Student: The target is the Photosystem II reaction center Psb28 protein from Synechococcus sp.

Target sequence: MSKAAIQFFRGVNEPVVPDIRLTRSRDGRTGQATFRFEQPAAIAPETMGDITGMWMVDEEGEMVTREVNGKFVNGTASALEAVYSWKSEQDFERFMRFAQRYADANGLGYSQSQDSDQTEGADNQQA

Starting antibody Fv, numbered sequentially along each chain: VH: QVQLVQSGAEVKKPGSSVKVSCKASGGDFLLYNISWVRQAPGQGLEYLGYIKPALDTARYNQKFKGRVTITADKSTSTAYMELSSLRSEDTAVYYCARQGFALLDSYVFDYWGQGTMVTVSS VL: DVVMTQSPLSLPVTLGQPASISCRSSQSLVNRRGNNLLYWFQQRPGQSPRRLIYKASNRDSGVPDRFSGSGSGTDFTLKISRVEAEDVGVYYCMQALQDPFTFGQGTKLEIK

The structures and binding outcomes here are all predictions, with no experimental measurements behind them.

Would VH F101G + VL N31D help or hurt the interaction with the target?

Tutor: Hurt, the prediction says. VH F101, in CDR-H3, lies against M96, A99, Q100 and A103 on a target helix, while VL N31, in CDR-L1, only grazes target G109. The variant has no reliable pose. Losing the ring plausibly uncovers that helix, but the two substitutions cannot be judged separately. The starting design remains the baseline.

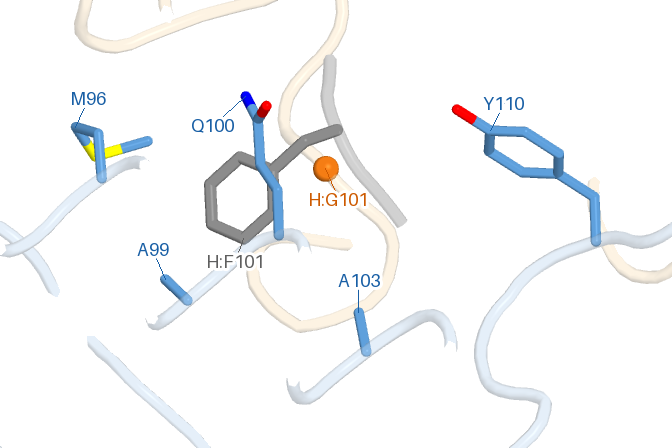
VH F101G, with the old side chain gray and the new residue orange, beside target M96, A99, Q100 and A103 in blue. Throughout, dashed lines are the polar contacts of just the one model drawn; the text follows the consensus of the predictions, so the two can differ.

Student: Does VL R32L retain, exceed or fall short of the baseline's binding?

Tutor: It is predicted to retain it. This CDR-L1 arginine hydrogen-bonds to the backbone of target N106, whereas leucine rests against target L108 in a shifted pose. A nonpolar contact may compensate for a polar one. The baseline stays.

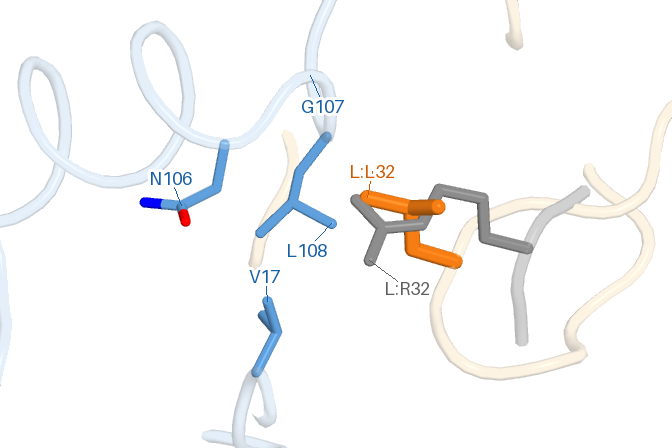
VL R32L beside target V17, N106, G107 and L108.

Student: Does VH F101L make this a better binder?

Tutor: No, probably a worse one, as modelled. Leucine is still hydrophobic, yet the complex cannot be placed with confidence. The patch around target M96 and A99 may need the broad, flat surface of phenylalanine, which stays.

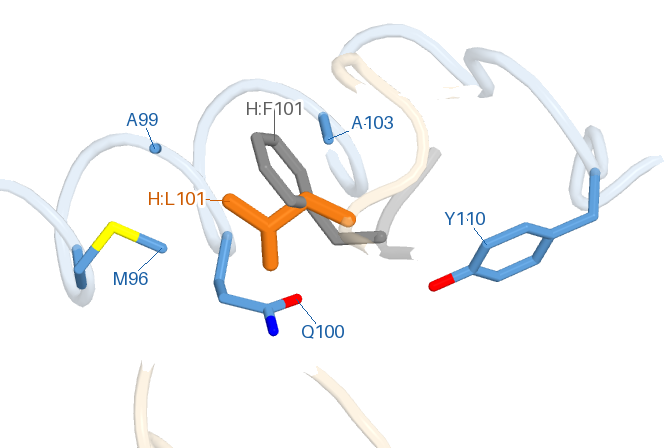
VH F101L beside target M96, A99, Q100 and A103.

Student: Would VH L30R + G100I help or hurt?

Tutor: It is expected to hurt, so neither is kept. VH L30, in CDR-H1, leans on target E93, and VH G100, in CDR-H3, brushes target Y110. No dependable pose emerges afterwards. A branched side chain might crowd the loop where glycine fits, but the added charge could also be responsible.

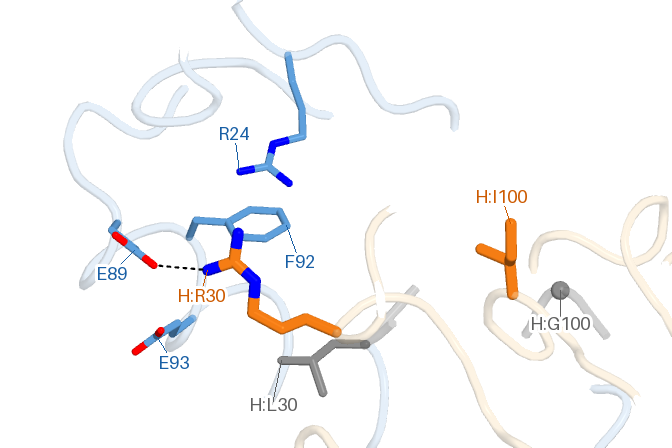
VH L30R + G100I, with target R24, E89, F92 and E93.

Student: Does VL R32M match, exceed or fall short of the baseline?

Tutor: Its predicted binding falls short, so arginine stays. Methionine cannot supply arginine's side-chain hydrogen bond to target N106, and its own placement is uncertain. Leucine cannot supply that bond either and is tolerated, so the contacts do not explain this loss.

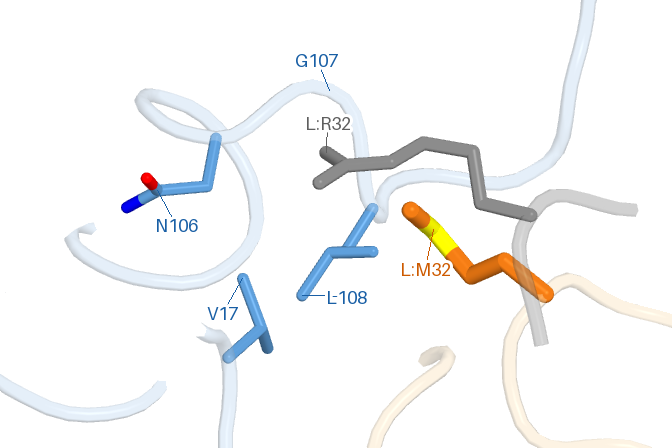
VL R32M beside target V17, N106, G107 and L108.

Student: Does VH L103F improve the binder?

Tutor: Yes, slightly, by prediction. This CDR-H3 leucine sits among target I20, A103 and L108. Phenylalanine keeps those neighbours and also reaches target Y102, suggesting that the ring fills this hydrophobic patch more fully. Elsewhere, VH L30 picks up target F92. VH L103F enters the baseline.

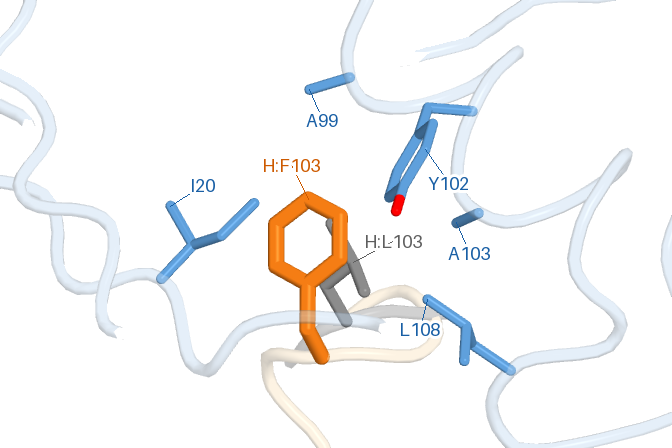
VH L103F among target I20, Y102, A103 and L108.

Student: Would VH D56G help or hurt?

Tutor: Neither, really, in the model. The CDR-H2 aspartate has no lasting target contact, and glycine only skims target N124. As the pose shifts, VH R59 gains contacts with target S113, Q114 and D117, while VH A54 loses target M96. These changes may cancel out, and the baseline stands.

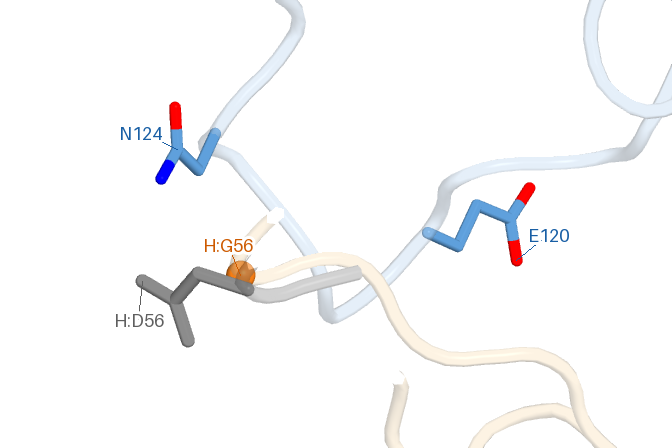
VH D56G with target E120 and N124.

Student: Does VH F101D retain, exceed or fall short of the baseline's binding?

Tutor: It is computed to fall short and is dropped. The ring's packing on target M96, A99 and Q100 gives way to no convincing arrangement. Burying a charge there would be costly, and the glycine and leucine variants also fit a need for a large nonpolar face.

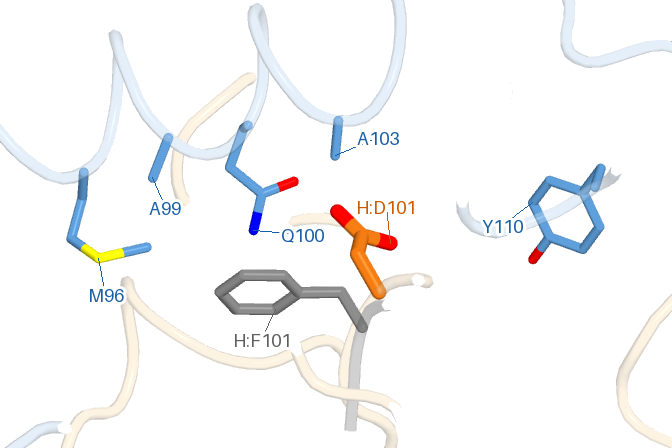
VH F101D beside target M96, A99, Q100 and A103.

Student: Does VL R32S + Q98S make a better binder?

Tutor: No, predicted binding is about the same. VL S32 gives up the hydrogen bond to target N106 and only brushes that loop. In CDR-L3, VL S98 hydrogen-bonds to target S111 as glutamine does. The pose shifts, apparently accommodating both shorter side chains, but neither is carried forward.

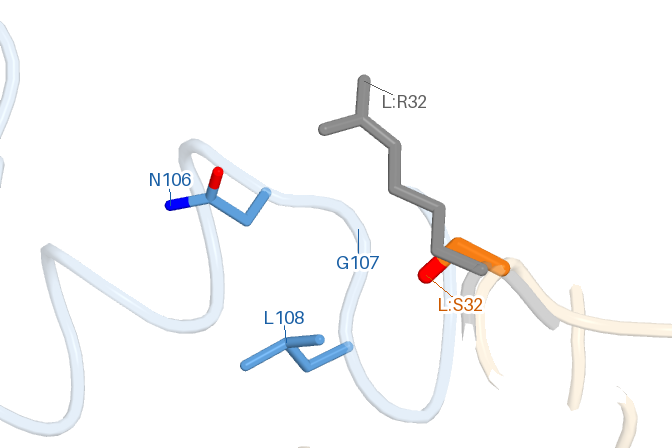
VL R32S beside target N106, G107 and L108.

Student: Would VH D28Q + A58H help or hurt?

Tutor: Hurt, according to the prediction. In CDR-H1, VH Q28 still lies against target R24 and F92 but loses aspartate's salt bridge to that arginine. In CDR-H2, VH H58 hydrogen-bonds to the backbone of target E120, G121 and A122, where alanine has no stable contact. Those bonds may not repay the lost charge pair, though the pose also moves and this step isolates neither substitution. Both are dropped.

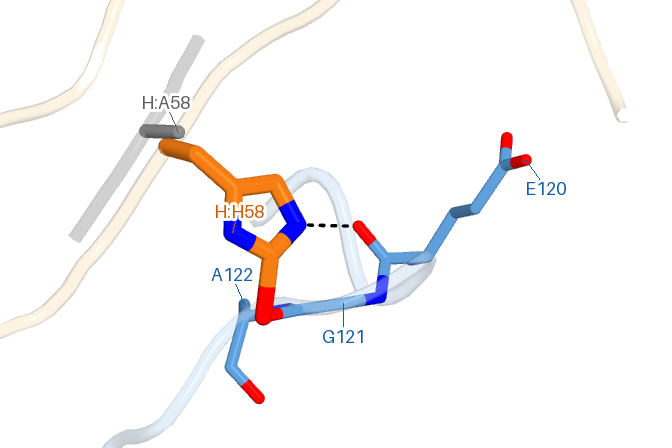
VH A58H beside target E120, G121 and A122.

Student: Does VH A54V + VL N31D match, exceed or fall short of the baseline?

Tutor: It far exceeds it in predicted binding, and both substitutions join the baseline. VH A54, in CDR-H2, touches only target M96, while valine spans target E93, M96 and R97 in a shifted pose. Even charged residues offer carbon stems for valine's methyl groups to rest on. VL position 31 has no consistent target contact before or after, so the contacts point toward valine, but the gain belongs to the pair.

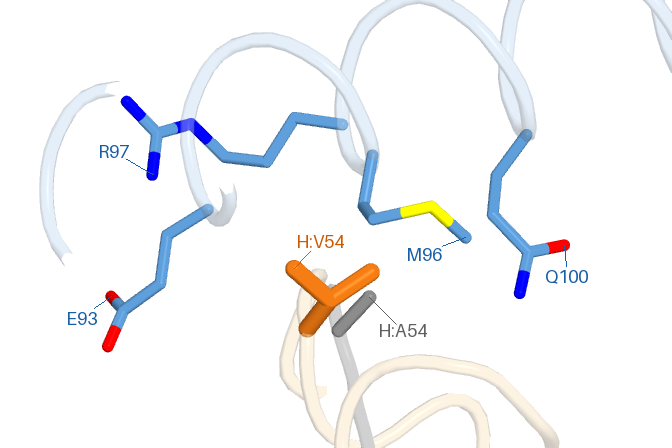
VH A54V beside target E93, M96, R97 and Q100.

Student: Does VH A102P make this a better binder?

Tutor: No, it is modelled as no different, and alanine stays. Proline keeps this CDR-H3 position against target L108 and adds target Q100 and A103. However, the pose moves and VH G100 loses its backbone hydrogen bond to target Y110, perhaps offsetting the extra packing.

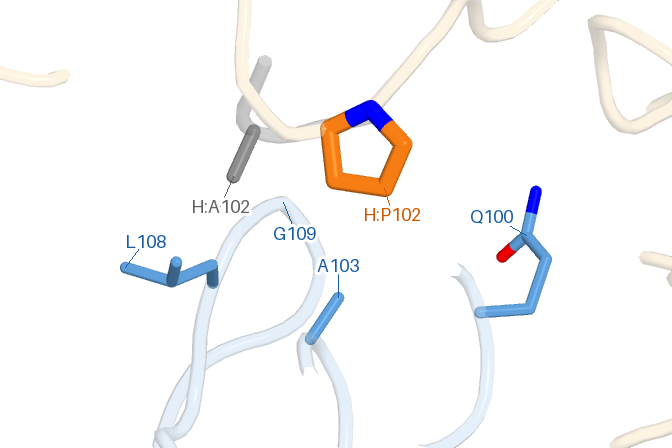
VH A102P beside target Q100, A103, L108 and G109.

Student: Would VH Q99I help or hurt?

Tutor: It is predicted to hurt, so glutamine stays. Both residues at this CDR-H3 position lie against target Y110, but with isoleucine, VH F103 loses target L108 and VL L37 loses target G109. A flexible polar side chain may suit the tyrosine and its loop better than a branched hydrophobic one.

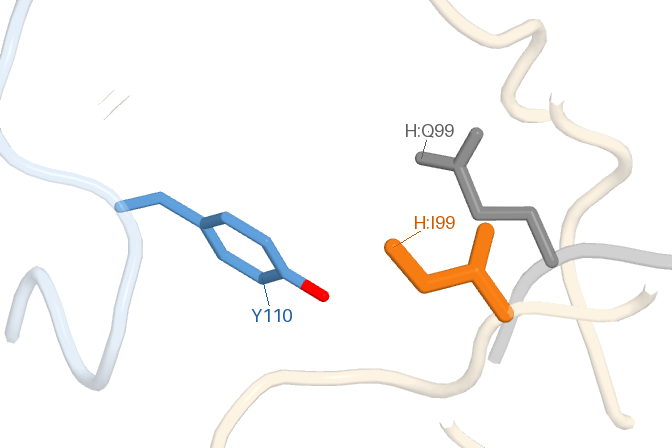
VH Q99I beside target Y110.

Student: Does VH V54N retain, exceed or fall short of the baseline's binding?

Tutor: It falls far short in the prediction. Asparagine keeps target M96 and hydrogen-bonds to its backbone, but gives up valine's packing on target E93 and R97, and the pose shifts. The new bond may not cover the cost of stripping water from an amide. Valine stays, and this single substitution shows that the position matters.

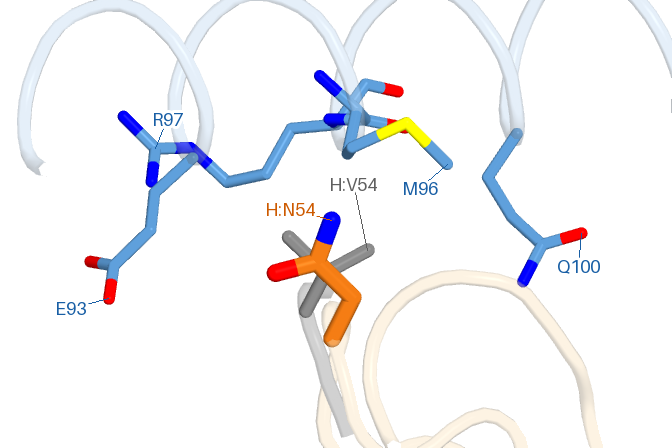
VH V54N beside target E93, M96, R97 and Q100.

Student: Does VL D99Q improve the binder?

Tutor: No, expected binding is much the same. The CDR-L3 aspartate scarcely reaches target S111, while glutamine hydrogen-bonds to the backbone of target G109 and meets target Y110. The shifted pose loses the bond from VH G100 to that tyrosine, among other contacts, so this looks like an even trade. The baseline holds.

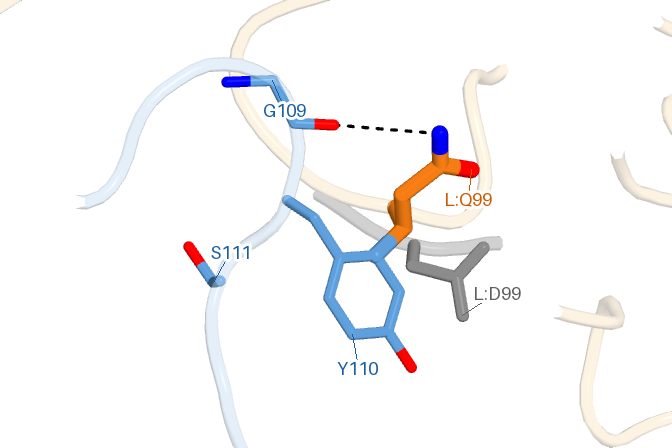
VL D99Q beside target G109, Y110 and S111.

Student: Would VH L55Q help or hurt?

Tutor: Hurt, and by a large predicted margin. This CDR-H2 leucine lies across target R97, Q100 and R101, and glutamine yields no trustworthy pose. Leucine probably covers the carbon stems of those polar residues, a job poorly suited to an amide. Leucine stays.

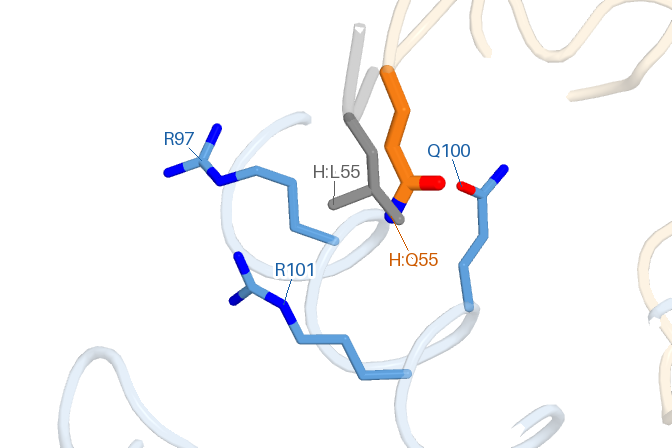
VH L55Q beside target R97, Q100 and R101.

Student: Does VH V108L match, exceed or fall short of the baseline?

Tutor: Its computed binding falls short, so it is dropped. The CDR-H3 valine lightly touches target Y110, whereas leucine makes no regular contact. The pose shifts, costing the VH G100 bond to target Y110 and the VH D28 contact with target F92. The effect may be indirect, through the shape of the loop.

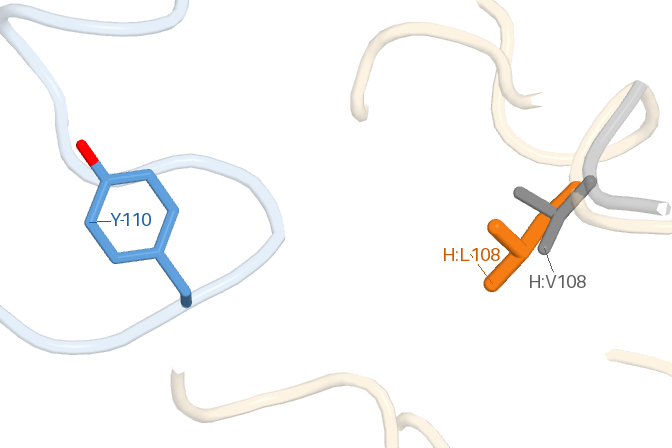
VH V108L with target Y110.

Student: Does VL Q98T make a better binder?

Tutor: No, it is predicted to be no different. In this baseline the CDR-L3 glutamine has no persistent target contact, and threonine only grazes target G109 and S111. Together with the earlier serine variant, that suggests a tolerant edge position. Glutamine stays.

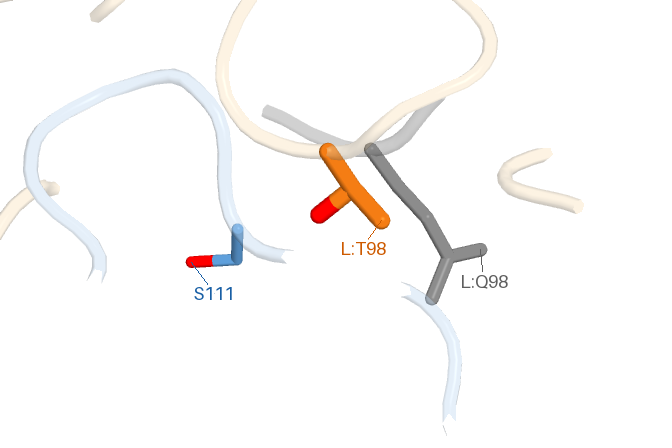
VL Q98T beside target S111.

Student: Would VH L31M help or hurt?

Tutor: Help, slightly, in the prediction. This CDR-H1 leucine contacts target F92 and M96. Methionine keeps target F92 and exchanges M96 for L22 on a target strand. Its longer, flexible side chain may fit better between helix and strand. It joins the baseline.

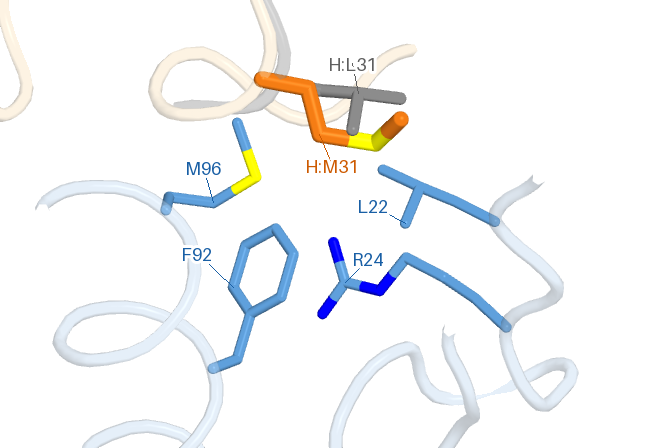
VH L31M among target L22, R24, F92 and M96.

Student: Which design comes out best overall?

Tutor: The one carrying VH L31M + A54V + L103F and VL N31D. Its predicted binding is far better than the starting design's, with moderate confidence in the modelled interface.

Its sequence: VH: QVQLVQSGAEVKKPGSSVKVSCKASGGDFLMYNISWVRQAPGQGLEYLGYIKPVLDTARYNQKFKGRVTITADKSTSTAYMELSSLRSEDTAVYYCARQGFAFLDSYVFDYWGQGTMVTVSS VL: DVVMTQSPLSLPVTLGQPASISCRSSQSLVDRRGNNLLYWFQQRPGQSPRRLIYKASNRDSGVPDRFSGSGSGTDFTLKISRVEAEDVGVYYCMQALQDPFTFGQGTKLEIK

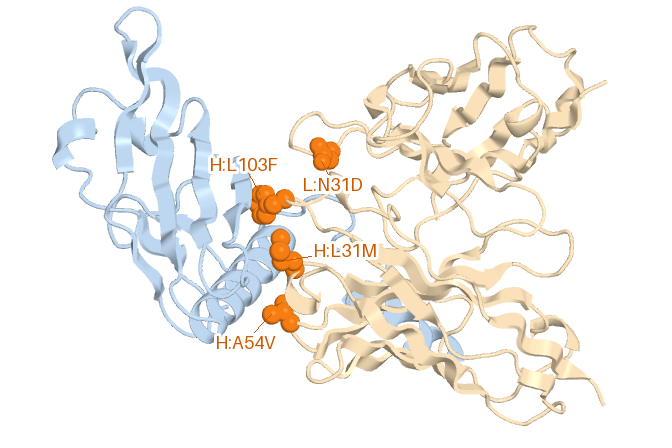
The whole final complex, with the target pale blue, the binder pale orange and the side chains that differ from the start as orange spheres.

Student: What does this target want from a binder?

Tutor: The predictions favor well-fitted hydrophobic side chains along the target's helical face, from F92 to A103. That means aromatic rings at VH F101 and F103, aliphatic groups at VH V54 and L55, and a flexible VH M31 reaching target L22.

Around that core, the favored design has salt bridges from VH D28 to target R24, VH K52 to target D104 and VL R33 to target D19, although no step tests any of them alone. VH Q99 and the backbones of VH G100 and VL L97 hydrogen-bond to target Y110.

The predictions argue against amides at VH 54 and 55, smaller or charged residues at VH 101, isoleucine at VH 99 and leucine at VH 108. Extra contacts with the target's C-terminal tail bring no predicted gain in these steps, so they are a poor reason to disturb the packing on the helix.